Side-chain changes in a nanobody designed against a penicillinase repressor

The target was the penicillinase repressor from Bacillota, with the sequence: MEPEINLTNADWRLMDIVWDHEPIESPELCHIAEQKLGWKRTTTYTVLKRLCEKGYLVSELSVVTSLIARREAGRKEGSQLVNRGFKGSLPAFIAAFLEGGDLSSSEAAQIEKLLQEYRER

The starting nanobody (the binder), numbered sequentially along its chain, was: QVKLQESGGGLVQPGESLTLSCAVSVRDSRILFMGWYRQAPGKQREMVASIKSDDKKRYLDSVKGRFTVSRDNTKNTVKLQMNSLKPEDTAIYYCNALVYLGGRYSMYWGQGTQVTVSS

The two are predicted to dock like this:
């Protein structure tokens, strides 16, 4: 059984900065959040505190780092999207994405290779 | 009780190398990251290098390509290989570690080791 991930859009934005810069001191985190997101310091600290309370970040003596890896957070969010938007059908999600025409021939080949490797495990 | 012990500092000529070492004196702990910070007289402390438990590394821009951080997980030890040292690298170097112990995360700092690169 795998717990669901609970990240708002604002949470994702701050997590993205932390994953790219961790370990990062909170004043510098505020600086980057201002530059990239236009956030005031108070907004950044509010979101930081919330992410610490949710167990996704730790802030200790002004040093901030993540407790969940970017890939794991992304996988969990993707699973939740498939469940809610596509009734748990990964093939339905893939089909909808392919209808958008955003997959290059190179990407298609890479995905096919990944599926082949998965089957052979 | 968690203690950090730095070693390897000293006086060197420009262009020479030093290796700093730092060990965490603790059992049954989880170290989330270990790092090296430095502080020169009259300046603010700055992060020099760090390594997370998943081996993700970060470096201060001015030391990239010259300094290498590494970790020995079996001994809870971090090392900083410092090559091509410059007078600007003169500072007290501090090791730190973020440690999960007793159900919480706490930050521990060493006492520091002096690195002096003659001008």
């Amino acid at each position: 059984m795998e717990p669901e991930i609970n990240l708002t859009n604002a949470d994702w934005r701050l997590m993205d900065i932390v994953w790219d810069h961790e370990p990062i001191e909170s004043p510098e985190l505020c600086h980057i959040a201002e530059q990239k997101l236009g956030w005031k310091r108070t907004t950044t600290y509010t979101v930081l505190k919330r992410l610490c309370e949710k167990g996704y970040l730790v802030s200790e003596l002004s040093v901030v780092t993540s407790l969940i890896a970017r890939r794991e957070a992304g996988r969990k969010e993707g699973s939740q999207l498939v469940n809610r938007g596509f009734k748990g059908s990964l093939p339905a999600f893939i089909a909808a994405f392919l209808e958008g025409g955003d997959l290059s021939s190179s990407e298609a080949a890479q995905i096919e290779k990944l599926l082949q490797e998965y089957r052979e495990r | 009780q968690v203690k950090l012990q730095e070693s390897g500092g000293g006086l060197v000529q420009p262009g020479e190398s030093l290796t700093l070492s730092c060990a965490v004196s603790v059992r049954d702990s989880r170290i989330l990251f270990m790092g090296w910070y430095r502080q020169a007289p009259g300046k603010q402390r700055e992060m020099v290098a760090s390594i997370k438990s998943d081996d993700k590394k970060r470096y201060l821009d001015s030391v990239k390509g010259r300094f290498t951080v590494s970790r020995d997980n079996t001994k809870n030890t971090v090392k900083l290989q410092m090559n091509s040292l410059k007078p600007e690298d003169t500072a007290i170097y501090y090791c730190n570690a973020l440690v999960y112990l007793g159900g919480r995360y706490s930050m521990y700092w060493g006492q520091g080791t002096q690195v002096t690169v003659s001008s």

All structures and binding outcomes described here were predicted by computation, and none was measured.

In the first step, M107I in CDR3 was predicted to diminish binding and was dropped. The methionine had rested against target L61 and V63, whereas the variant could not be placed reliably. Isoleucine is also hydrophobic, but it branches next to the backbone and may have fitted less easily than a flexible chain.

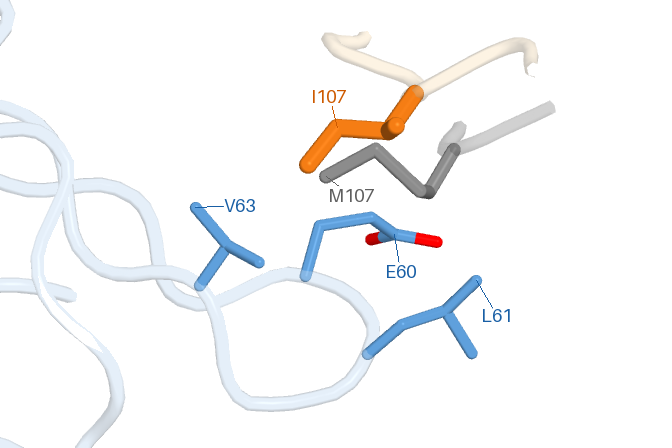
M107I near target E60, L61 and V63, with the old side chain gray, the new one orange and target residues blue. Only one of the repeated predictions is pictured each time, with dashes for its possible hydrogen bonds; the text counts only contacts that most of the models share.

With F33L+Y100F, predicted binding was improved, and this design became the running best. In CDR1, F33 had lain against target P23, V63 and T65, while the smaller leucine kept only P23. Position 100 in CDR3 made no lasting contact with either side chain. The contacts did not explain the gain, and neither change was tested alone.

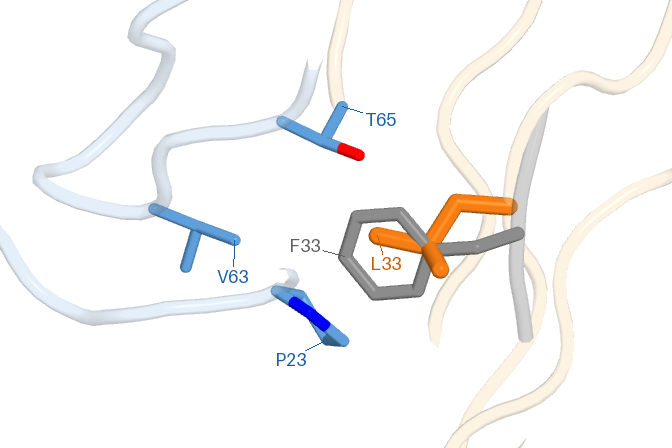
F33L beside target P23, V63 and T65.

The CDR3 pair Y105D+S106I was expected to reduce affinity sharply and was discarded. Y105 had covered target V58 and L67, and S106 had only grazed target E60. No dependable complex emerged, possibly because a short, charged aspartate is a poor partner for two hydrophobic side chains.

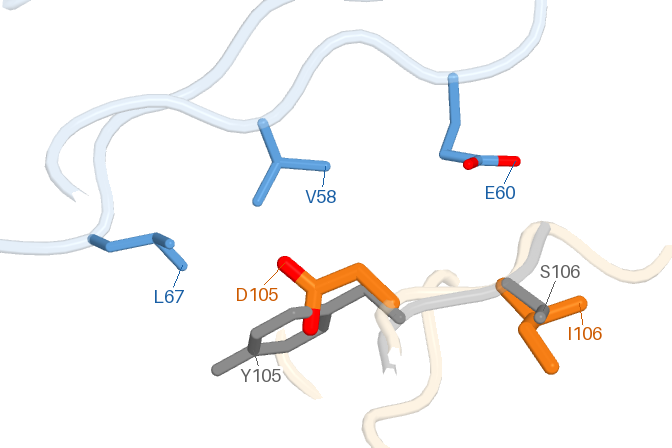
Y105D+S106I laid onto the earlier pose, near target V58, E60 and L67.

L33V+L98D+Y105I was far inferior by the score and was not kept. Binder L33 had touched target P23, L98 in CDR3 had met V58 and E60, and Y105 had met V58 and L67. The variant's position was uncertain. All three side chains became smaller, and the aspartate may also have been repelled by target E60.

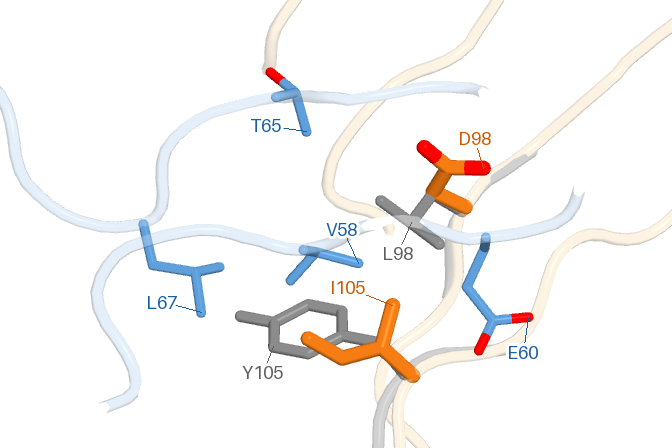
Y105I and L98D laid onto the earlier pose, near target V58, E60, T65 and L67.

Predicted binding was also greatly reduced by L33V+S50K+K56N, which was rejected. Binder L33 and the CDR2 residue S50 had flanked target P23, while K56, also in CDR2, had formed a salt bridge with target E22 and a hydrogen bond to the W19 backbone. No trustworthy arrangement was found. A long, charged lysine beside the proline was one possible cause.

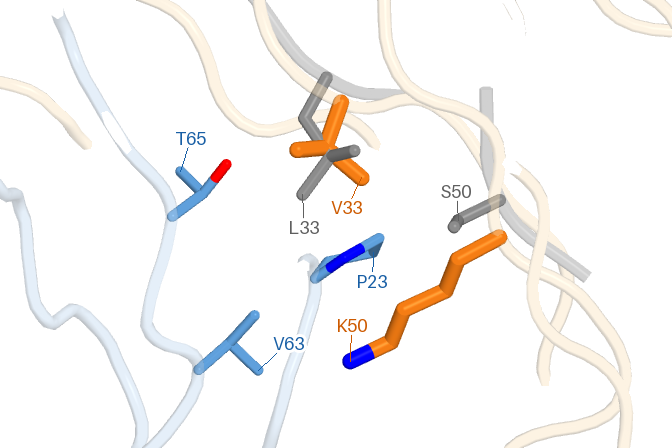
L33V and S50K near target P23, V63 and T65.

K56V left predicted binding essentially unchanged, so the lysine stayed. Valine gave up the links to target E22 and W19 and formed nothing steady in their place. The salt bridge thus appeared dispensable, perhaps because binder K52 also paired with E22.

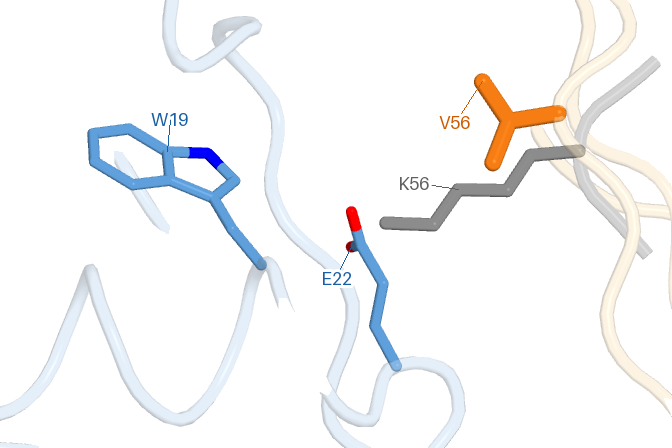
K56V near target W19 and E22.

M107N was about equal to the running best by the score and was not adopted. Methionine had reached target E60, L61 and V63, and asparagine retained only L61. Elsewhere, binder K56 settled against target E22, and binder R58 left target H21. Given the isoleucine result, shape may have mattered more than hydrophobicity at position 107.

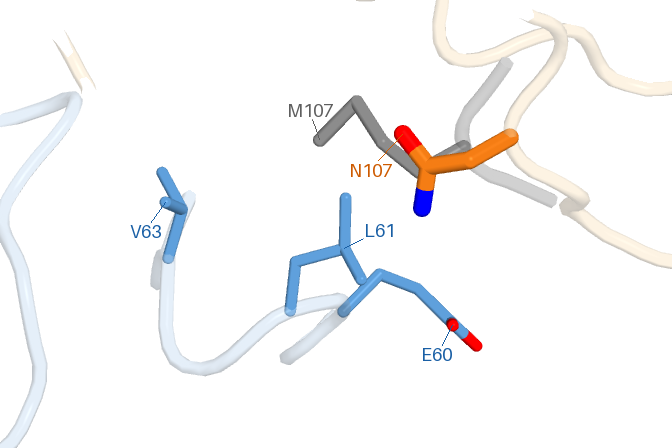
M107N beside target E60, L61 and V63.

The single change Y105K was predicted to diminish binding severely and was set aside. With the ring gone from target V58 and L67, the binder had no well-defined placement. A thin chain ending in a charge probably could not replace a broad aromatic face on this nonpolar patch.

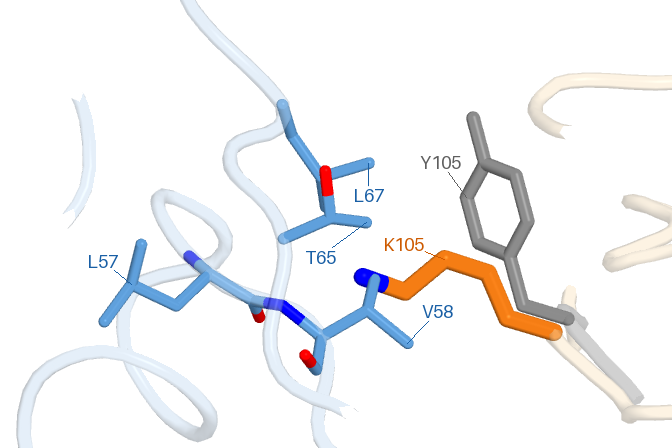
Y105K laid onto the earlier pose, near target L57, V58, T65 and L67.

R58H in CDR2 was expected to enhance affinity and joined F33L+Y100F in the running best. Arginine had hydrogen-bonded to the target D20 backbone and leaned on H21 and P23. Histidine kept the P23 contact and bonded instead to the P23 backbone and to E28, so its compact polar ring may have suited these partners. Binder M47 also gained contacts with target E25 and V63, as did binder K52 with T65.

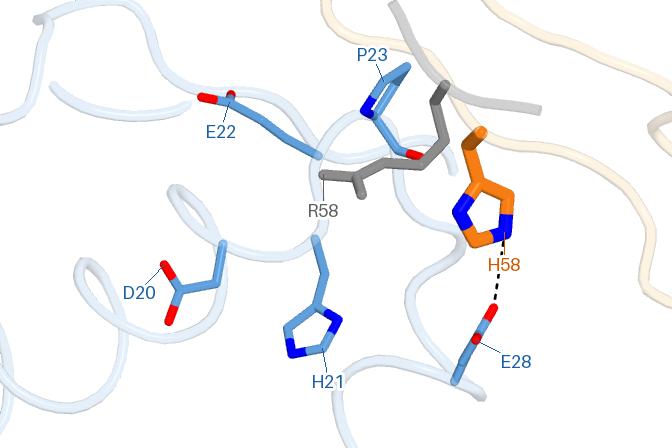
R58H among target D20, H21, E22, P23 and E28.

For L33H+I51D+Y105M, predicted binding fell steeply, and the running best stood. Binder L33 had by then been touching target P23 and T65, I51 in CDR2 had just brushed P23, and Y105 had covered V58 and L67. The variant could not be positioned with confidence. Besides removing the tyrosine, it put a charge at position 51, which usually faces the nanobody core.

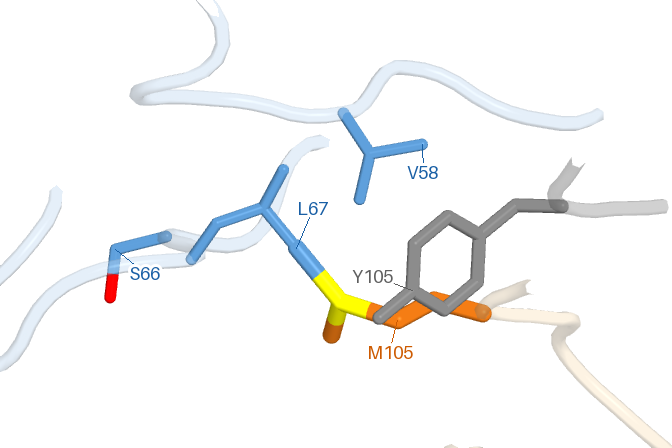
Y105M near target V58, S66 and L67.

Y105T was far inferior by the score and was likewise dropped. No credible complex was obtained, and threonine was probably too short to span target V58 and L67 as tyrosine had. Since it is uncharged, the result suggested that losing the ring was costly in itself.

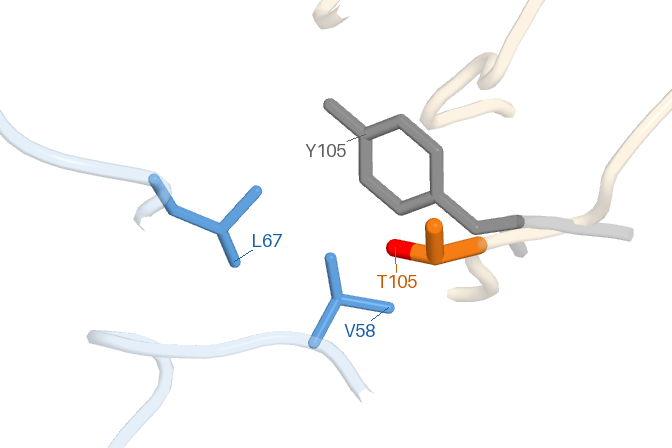
Y105T near target V58 and L67.

The combination L33F+S50P+Y105E was expected to reduce affinity greatly and was not retained. It altered two binder residues touching target P23 and placed an acid by target V58 and L67, leaving the binding mode unresolved. Loss of the tyrosine could have sufficed, although proline may also have distorted the strand leading into CDR2.

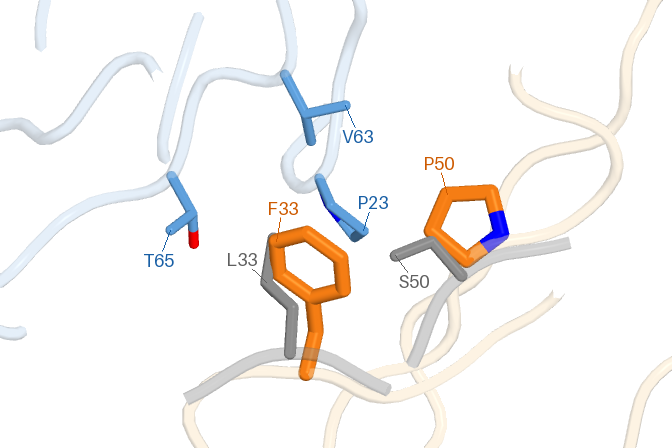
L33F and S50P near target P23, V63 and T65.

L32F+R104T was predicted to diminish binding strongly and was discarded. L32 in CDR1 had rested on target T65, and R104 in CDR3 had made only marginal contact with target E60. The variant found no reliable position. Crowding by phenylalanine or loss of a positive charge near E60 could have been responsible.

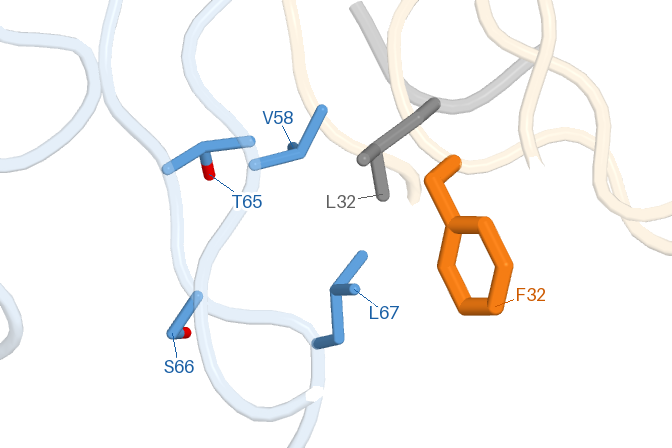
L32F near target V58, T65, S66 and L67.

With S50T+L98W, predicted binding was reduced, and neither change was carried forward. Threonine kept the serine's contact with target P23, and tryptophan added target V63 and T65 to the leucine's V58 and E60. Binder L32 gained target L67, but L33 lost T65, and M47 exchanged E25 and V63 for P23. The bulky ring may have widened its own footprint at its neighbors' expense.

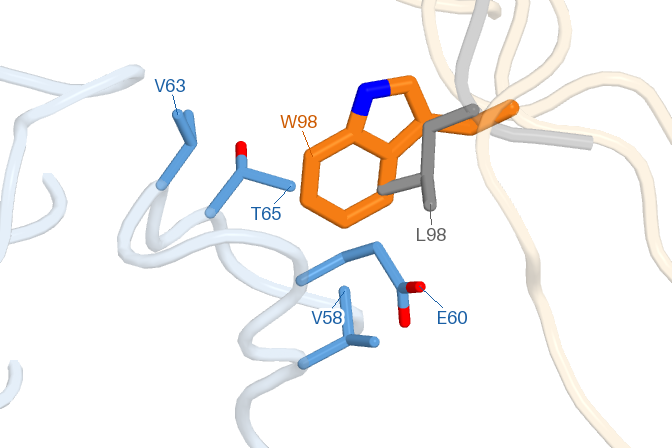
L98W beside target V58, E60, V63 and T65.

H58K+L98F+M107H proved far inferior by the score and was rejected. It removed the histidine that had bonded to target P23 and E28, and put rings where binder L98 had met V58 and E60 and M107 had met L61 and V63. No convincing complex remained to show which change mattered.

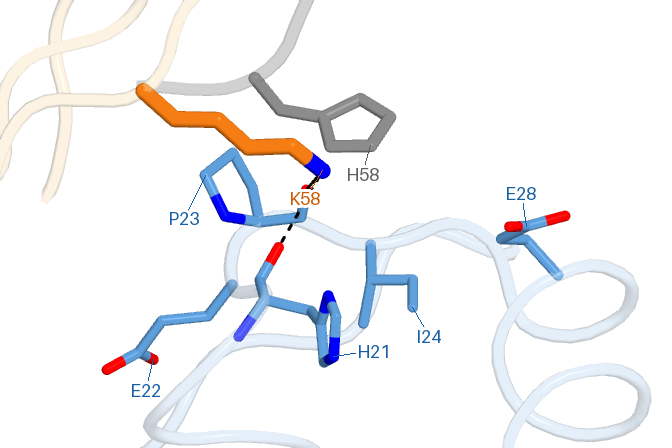
H58K near target H21, E22, P23, I24 and E28.

S50L alone was expected to reduce affinity, so serine was retained. Whereas serine had sat against target P23, leucine touched target L67 in a different binding orientation. The larger side chain may not have fitted the original arrangement alongside the neighbors it had in this design.

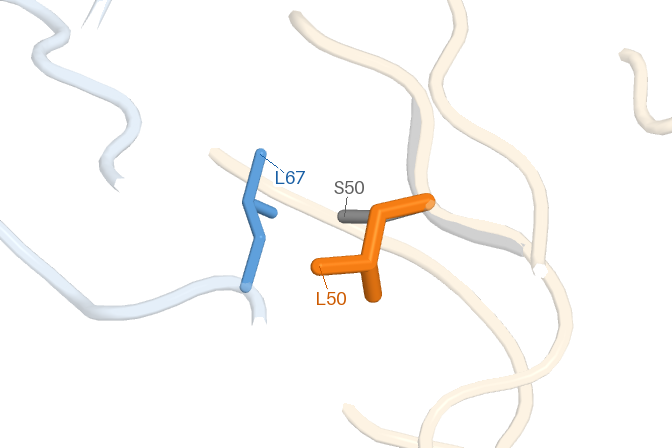
S50L near target L67, with the old binder laid onto the new pose.

Predicted binding was greatly reduced by L33Y, and leucine stayed. Tyrosine touched the same target residues, P23 and T65, and binder H58 gained contact with target E22, including a backbone hydrogen bond. However, binder M47 lost target E25 and V63, and binder K52 lost its hydrogen bond to T65. The larger, hydroxyl-bearing ring may have unsettled the surrounding fit.

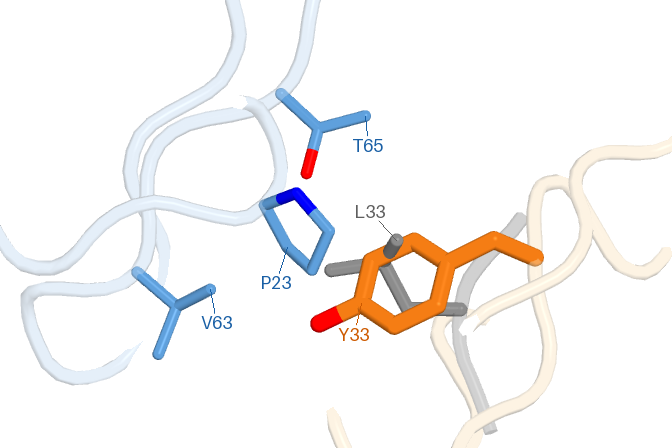
L33Y beside target P23, V63 and T65.

R30S+S50L+H58R was predicted to boost binding and became the running best. Position 30 in CDR1 had no persistent contact before or after. Leucine at 50 now kept target P23 and added V63, which binder M47 relinquished. The restored R58 gave up the histidine's bond to target E28, but bonded to the H21 and P23 backbones and lay against P23 and I24. Since S50L alone had been unfavorable, its fit apparently depended on one or both accompanying changes, more plausibly the nearby arginine.

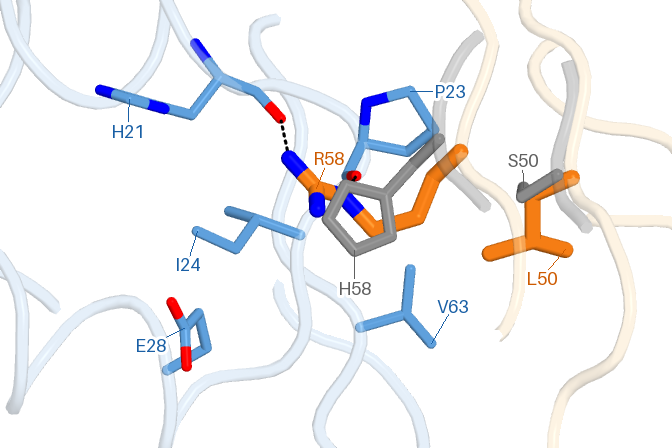
H58R and S50L among target H21, P23, I24, E28 and V63.

This design was the best overall, far superior to the start by the score, and its interface was predicted with confidence. It carried R30S+F33L+S50L+Y100F, with position 58 back to arginine.

Its sequence was: QVKLQESGGGLVQPGESLTLSCAVSVRDSSILLMGWYRQAPGKQREMVALIKSDDKKRYLDSVKGRFTVSRDNTKNTVKLQMNSLKPEDTAIYYCNALVFLGGRYSMYWGQGTQVTVSS

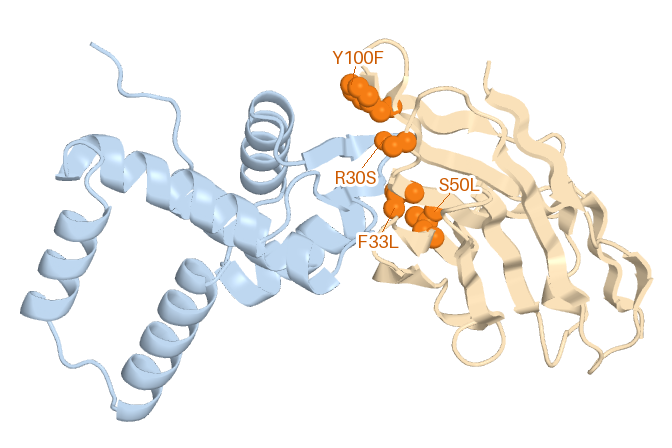
The final complex, with the target pale blue, the binder pale orange and side chains that differ from the start as orange spheres.

The predictions most clearly favored tyrosine at binder position 105, covering target V58 and L67. Every replacement fared far worse, although only lysine and threonine were tested alone and no other aromatic residue was tried. They also favored medium-sized hydrophobic side chains over the target's P23, V63, T65 and V58, supplied by binder L32, L33, L50 and L98, with L50 succeeding only alongside R58 and S30. Binder M107 and framework W109 covered target L61.

On the polar side, the favored designs offered arginine or histidine at binder position 58 to bond with the target backbone around P23. They also kept binder K52, which was never varied, paired with target E22 and hydrogen-bonded to T65 and S66. Binder K56 could become valine, or M107 asparagine, at little predicted cost. The predictions argued against losing the ring at 105, tyrosine at 33, isoleucine at 107 and, less certainly, extra bulk at 32 or 98 and new charges against the nonpolar surface.